# Substitutions in a minibinder against PurS

The target was the bacterial phosphoribosylformylglycinamidine synthase subunit PurS.

Target sequence: MSRFRLVLHVEPRPGVLDPQGAATRRALEQLGFASVQAVRVGKEITLEVEAPDASEARRQVEEMVRVLLVNPSTESYRMELAETPGRNGSGAAANTTLGAGAR

Starting binder: PSLAEIFWEEMEKYMIHQVKKLKEEIAKNGGGEVAEKLIKKAKKDLISQYKRMAPLMKFFGVSEKDLADFERKFLEKMKELFQ

This is the structural model for those sequences.
């Protein structure tokens, strides 16, 4: 078993209304930042997972996305595999984009 | 308008838009079990959006009082839209 660090980048799906982004843009406009044409607000979720290899770590996180971490009706995600601090030199980083609203 | 008012205005627009889409979809697909499923999904999606809006408002420094008012307005609008 090794420890893997995965980072999920979760964003509103393209073409879906995003009231968070709209409200944030209006707030910035009121504060004098009228040049802001669009805002998108997402979340970054960092996980540490014990697994026998990177493929299994990704598979486990994909299941976590499906059951909890991402709302497929309104969100899409991108996943990065990164090395855990203190295990450098044995892991590999990789980007994977998955999800019901993935690109 | 205050930050809380801006957030409520955008949330309200979103809720009205989503319910308009729901009504159009029900009219197109008919009532009964299909309509019940569409309504359940629409309610779930609106609650999900509320759960995204409220933490961002808090992060931007909206007071607990105004966050409570936002929740109250959300619940009142849900009742109004889904009578």
């Amino acid at each position: 078993m090794s420890r893997f660090r995965l980072v999920l980048h979760v964003e509103p799906r393209p073409g879906v209304l995003d009231p968070q982004g709209a409200a944030t843009r209006r707030a910035l406009e009121q504060l004098g930042f009228a040049s802001v044409q669009a805002v998108r607000v997402g979340k970054e979720i960092t996980l540490e997972v014990e697994a026998p290899d990177a493929s299994e770590a990704r598979r486990q996180v994909e299941e976590m996305v499906r059951v909890l971490l991402v709302n497929p009706s309104t969100e899409s995600y991108r996943m990065e595999l990164a090395e855990t601090p203190g295990r450098n030199g044995s892991g590999a980083a990789a980007n994977t984009t998955l999800g019901a609203g993935a690109r | 308008p205050s930050l809380a008012e801006i957030f409520w205005e955008e949330m309200e627009k979103y809720m009205i838009h989503q319910v308009k889409k729901l009504k159009e979809e029900i009219a197109k697909n008919g009532g009964g079990e299909v309509a019940e499923k569409l309504i359940k999904k629409a309610k779930k999606d609106l609650i999900s959006q509320y759960k995204r809006m409220a933490p961002l408002m808090k992060f931007f420094g909206v007071s607990e009082k105004d966050l409570a008012d936002f929740e109250r307005k959300f619940l009142e609008k849900m009742k109004e839209l889904f009578q």

Every structure and binding outcome here was computed, and none was measured.

## P1->A, F7->R, E9->Q, M53->I

Consider this first candidate, which was predicted to bind far worse than its parent, the starting binder. In the parent, F7 packed on target A23, M53 lay against target P19 and Q20, and E9 formed a salt bridge with target R26. No reliable pose emerged, and no substitution could be singled out.

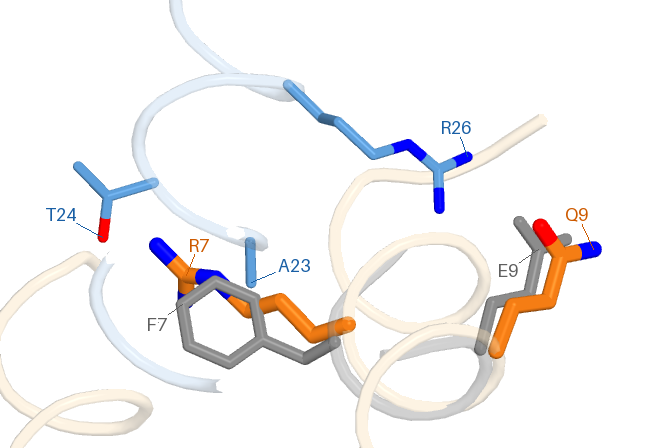
F7->R and E9->Q overlaid on the parent's pose, with old side chains gray, new ones orange and target A23, T24 and R26 blue. In every panel, a dashed line is a polar contact in that particular model; some don't hold up in repeat predictions, and the text doesn't count them.

## P1->A, E10->A, H17->Q, M53->K

The predicted effect on binding was strongly unfavorable. Binder E10 had rested on target A22, A23 and R26 while pairing with that arginine's charge. Alanine cannot form this salt bridge, and lysine at 53 added charge to a packing site. Either may have contributed, but the model could not place the binder.

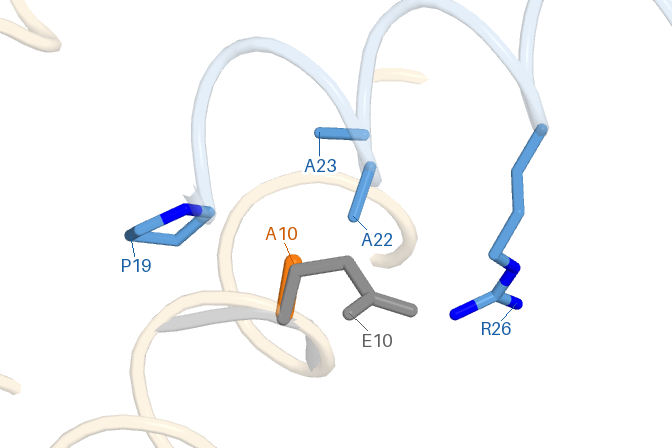
E10->A overlaid on the parent's pose beside target P19, A22, A23 and R26.

## F7->M, K41->S

Carrying this pair, the modelled complex appeared far less stable than the parent's and had no dependable pose. Flexible methionine replaced the ring against target A23, while serine shortened the side chain that had hydrogen-bonded to target S73.

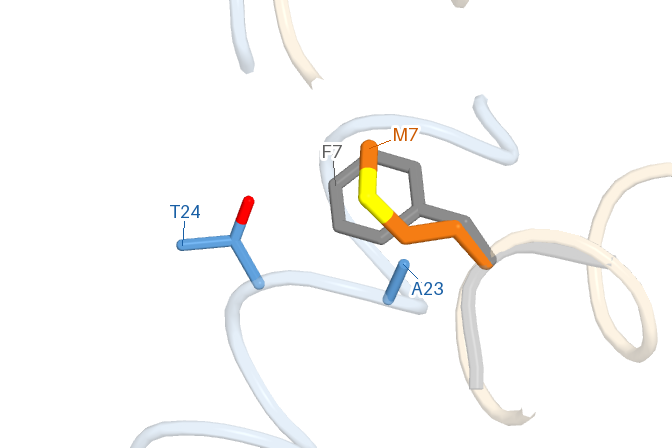
F7->M beside target A23 and T24.

## I6->E

This substitution alone worsened predicted binding sharply, leaving the pose uncertain. Binder I6, in the first helix, had packed on target A23 and R26. Although glutamate can pair with arginine, this spot probably needed nonpolar bulk instead.

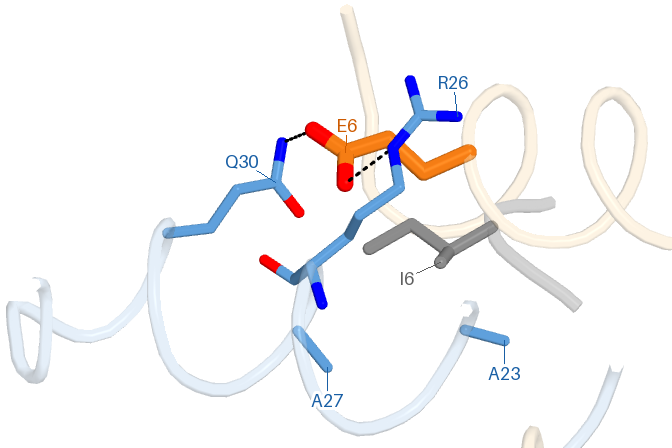
I6->E beside target A23, R26, A27 and Q30.

## K41->E

The computed effect on binding was negligible, and the parent was kept. In the binder's second helix, E41 lost the lysine's hydrogen bond to target S73 and found no lasting partner. That bond therefore seemed dispensable, casting suspicion on F7->M in the earlier pair, although serine at 41 was never tested alone.

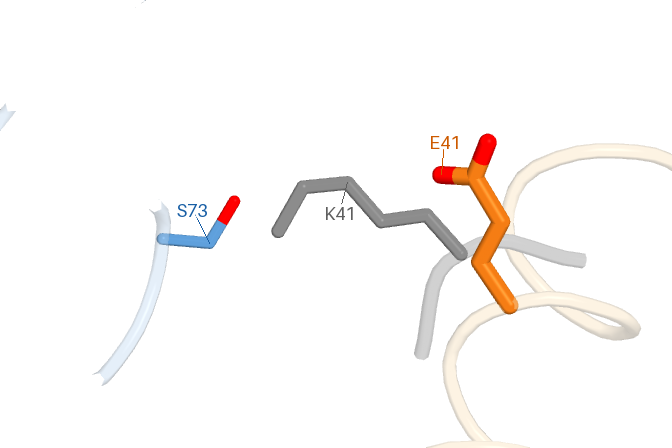
K41->E beside target S73.

## I6->E, E9->K, M53->S, L56->V

With these substitutions, the predicted complex looked much less stable. I6->E had already been damaging alone. In addition, E9->K reversed a charge facing target R26, and the other two shortened side chains that had packed on target Q20. No pose was clear enough to separate their effects.

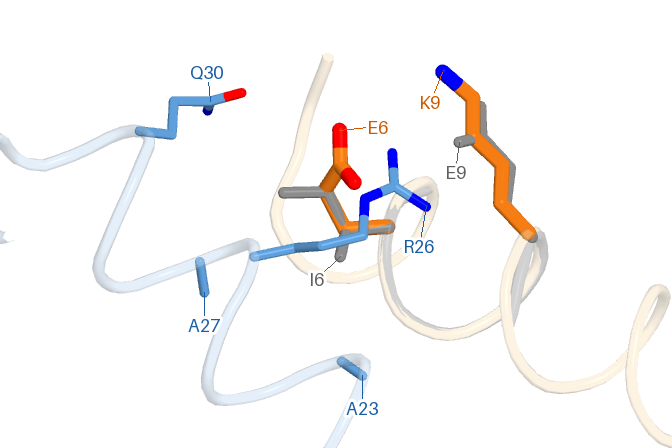
I6->E and E9->K overlaid on the parent's pose near target A23, R26, A27 and Q30.

## E9->K, E10->Y, R52->K, F60->L

Consider next this set, which greatly weakened predicted binding and yielded no trustworthy pose. It removed the acidic partners of target R26, a plausible cause. However, it also altered binder R52, which had bonded to target Q20 and E75, and F60, which had covered target T24.

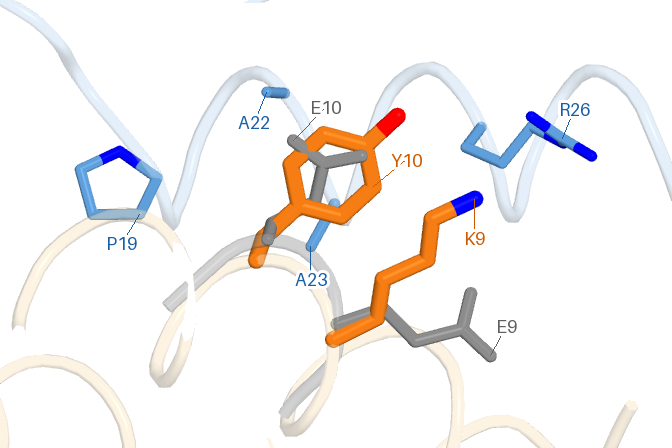
E10->Y and E9->K near target P19, A22, A23 and R26.

## E10->V

The expected effect was highly unfavorable, with no settled binding mode. Glutamate had offered a carbon stem to target A22 and A23 and a carboxylate to target R26. Valine is shorter, uncharged and less suited to helices, and any of those differences could have mattered.

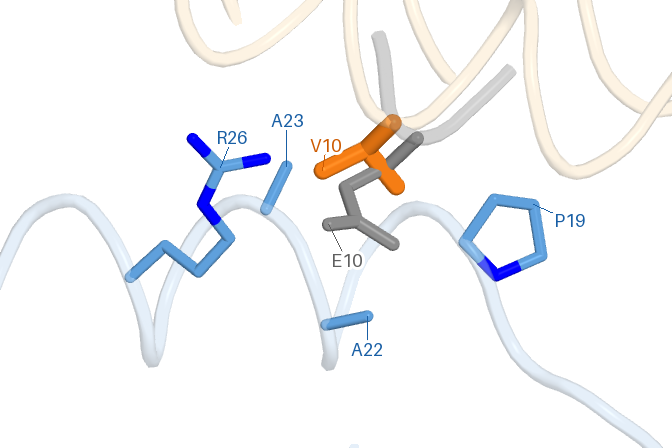
E10->V beside target P19, A22, A23 and R26.

## P1->Q, R52->E

Carrying these, the modelled complex appeared more stable, and the candidate became the parent. At the binder's N-terminus, Q1 kept proline's backbone hydrogen bond to target Q30 and added a hydrogen bond to target R26.

Binder E52 retained a hydrogen bond to target Q20 but traded arginine's salt bridge with target E75 for one with target K43. With opposite charges nearby, the site could offer either residue a partner, though E52 now sat near the like charge of E75. Either substitution could have supplied the gain.

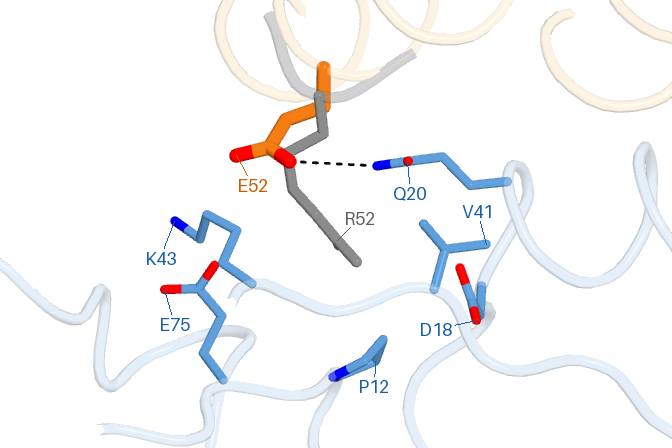
R52->E among target P12, D18, Q20, V41, K43 and E75.

## E10->P, Q49->N

This pair was predicted to weaken binding severely, and no convincing pose remained. Both binder residues had packed on target P19. Proline removed the charge facing target R26, as every earlier replacement of E10 had, and probably also distorted the helix.

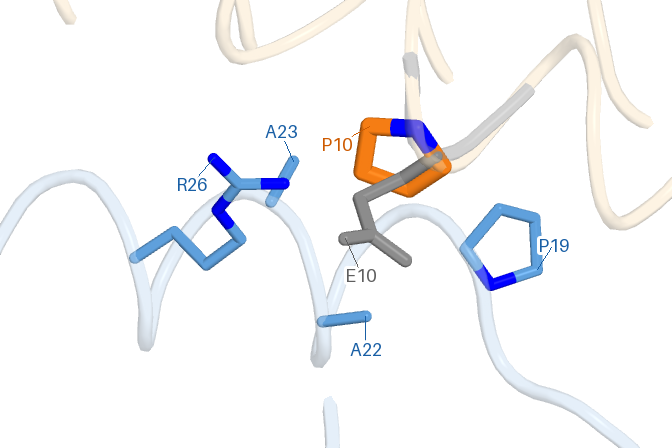
E10->P beside target P19, A22, A23 and R26.

## D45->N, E52->D

The predicted effect was essentially neutral, so the parent stayed. Binder N45 turned a glancing contact with target N71 into a hydrogen bond. The shorter D52 kept the salt bridge to target K43 but lost the hydrogen bond to target Q20. These changes may have offset each other, or both may have been minor.

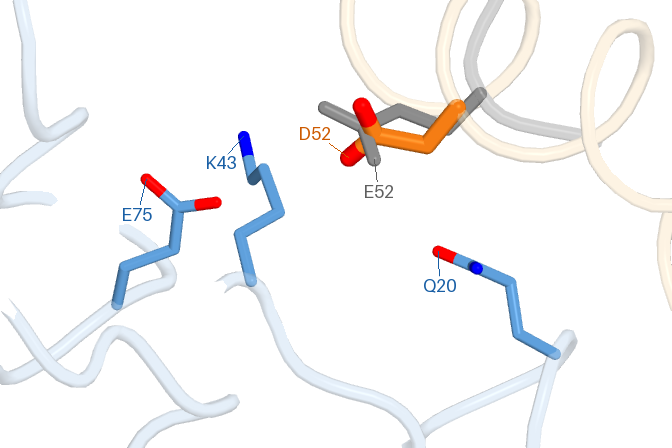
E52->D beside target Q20, K43 and E75.

## M53->Q

With this substitution, the computed complex was less stable than the parent's. Binder Q53 still packed on target Q20 but lost target P19, and a new backbone hydrogen bond between binder E52 and target Q20 did not compensate. Glutamine is about as long as methionine, so its polar tip was probably a poor match for the proline ring.

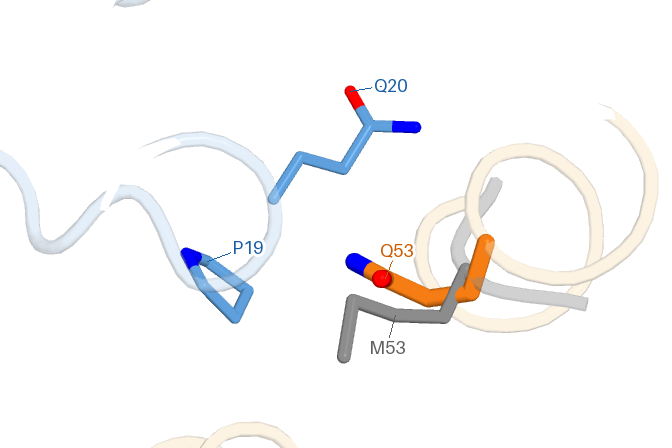
M53->Q beside target P19 and Q20.

## Y14->F, S48->Q, Q49->M, F59->L

Consider this combination, which improved predicted binding and was carried forward. Binder F14 kept tyrosine's packing on target L17 and P19, while M49 brought a nonpolar side chain to P19 and also touched target Q20. Binder Q48 reached target N71 and E75 with hydrogen bonds that serine had not made. L59, like F59, had no persistent target contact.

Elsewhere, binder L3 gained packing on target A27 and binder D45 on target T74, while binder L56 lost target V41. Nonpolar cover and longer polar reach were both plausible contributors, but neither was isolated.

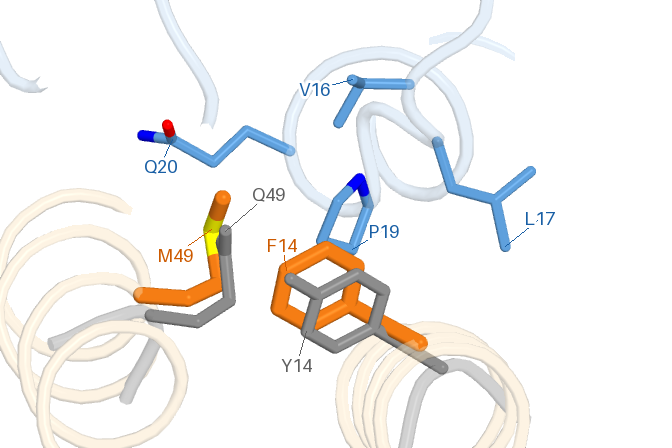
Y14->F and Q49->M near target V16, L17, P19 and Q20.

## H17->S

The predicted effect was favorable, making this candidate the parent. Binder S17 touched target L17, as histidine had, so the local contact did not explain the gain. New hydrogen bonds ran from binder K21 to the backbone of target G15 and from binder D45 to target S73. The smaller residue may have let the helices settle against these target loops.

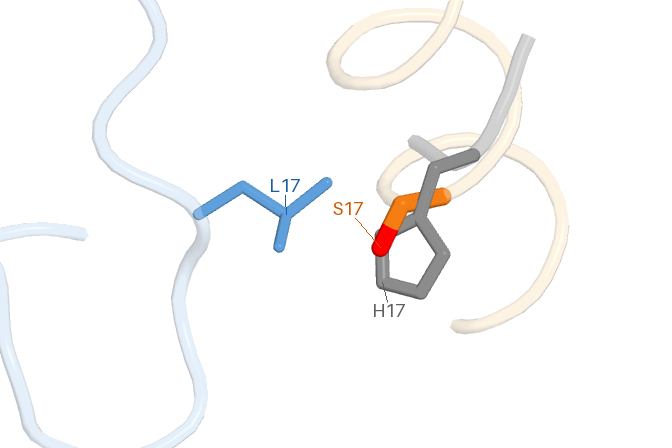
H17->S beside target L17.

## F14->Y, S17->H, Q48->S, E52->D

Carrying these, the modelled complex appeared less stable, and the parent was retained. Binder positions 14 and 17 still packed on target L17, and D52 still paired with target K43. However, S48 lost the bonds to target N71 and E75, and the recently gained bonds from binder K21 and D45 vanished. This fit the benefit of serine at 17, though that reversal need not explain the whole loss.

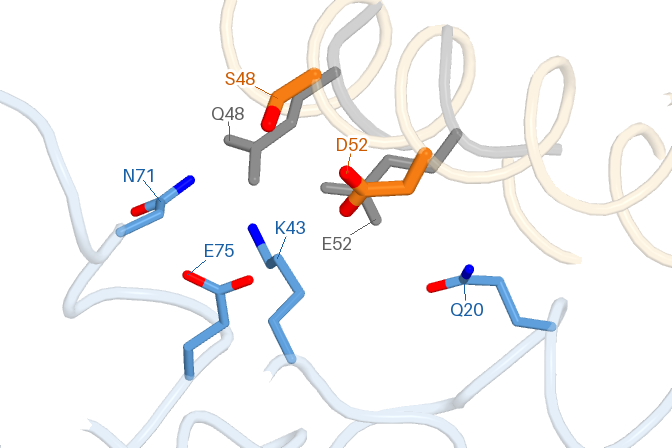
E52->D and Q48->S near target Q20, K43, N71 and E75.

## I6->V, E9->D, F14->L, M53->A

This set made predicted binding far worse, with no well-defined pose. Every substitution shrank a contacting side chain: I6 against the target helix at A23, E9 facing target R26, and F14 and M53 around target P19. Even chemically similar replacements may have added up to too little reach.

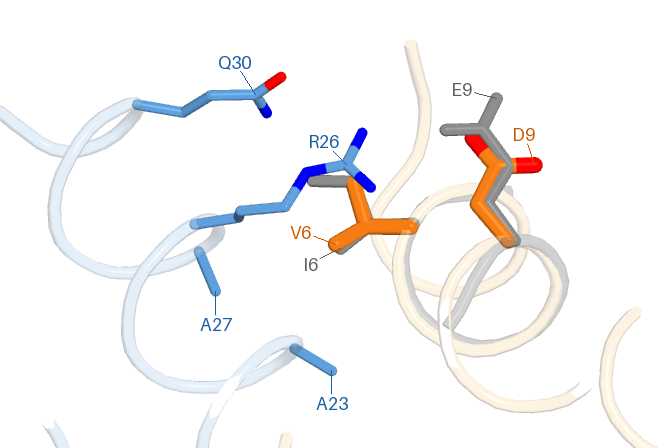
I6->V and E9->D overlaid on the parent's pose near target A23, R26, A27 and Q30.

## F7->Y, E10->A, M11->L, E52->F

The computed effect was strongly unfavorable, and the binder's placement was unresolved. The candidate gave up the acids that paired with target R26 and K43, added a hydroxyl to the ring against target A23, and replaced a methionine that only grazed target P19. Losing E10 was a likely contributor, given the earlier E10->V result.

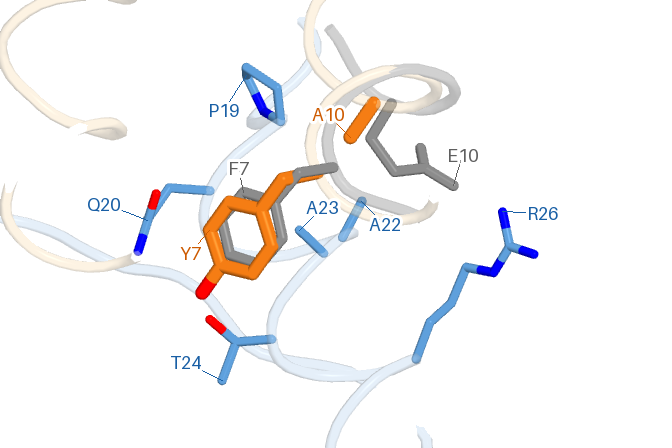
E10->A and F7->Y near target P19, Q20, A22, A23, T24 and R26.

## What the predictions favor

The best design arose from the H17->S candidate and also carried P1->Q, Y14->F, S48->Q, Q49->M, R52->E and F59->L. It had a confidently modelled interface and was predicted to bind far better than the starting binder.

Final binder: QSLAEIFWEEMEKFMISQVKKLKEEIAKNGGGEVAEKLIKKAKKDLIQMYKEMAPLMKLFGVSEKDLADFERKFLEKMKELFQ

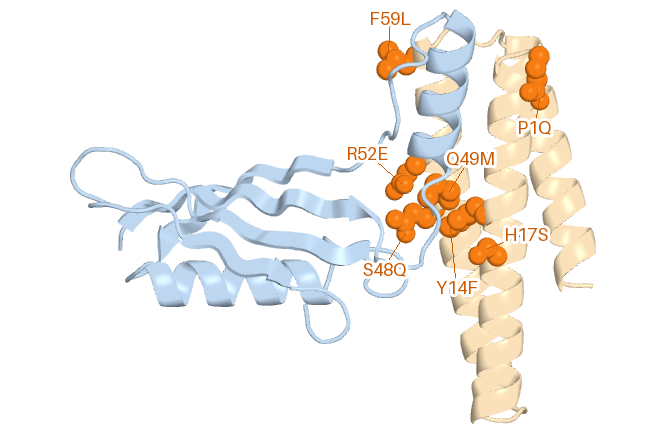
The final complex, with the target pale blue, the binder pale orange and side chains that differ from the start as orange spheres.

The predictions favored nonpolar cover over the target's L17, P19 and A23, supplied by binder I6, F7, F14, M49 and M53. They also favored acids facing target R26, especially binder E10. Single substitutions supported I6, E10 and M53 directly, whereas the evidence for the rest came from combinations.

Around that core, the models preferred a small serine to histidine at binder position 17. The best design also paired binder E52 with target K43 and binder Q48 with target N71 and E75, while binder position 41 had tolerated a charge reversal. The changes to avoid were charge at binder position 6, polarity at 53, loss of the glutamate at 10, and shrinking several contacting side chains at once.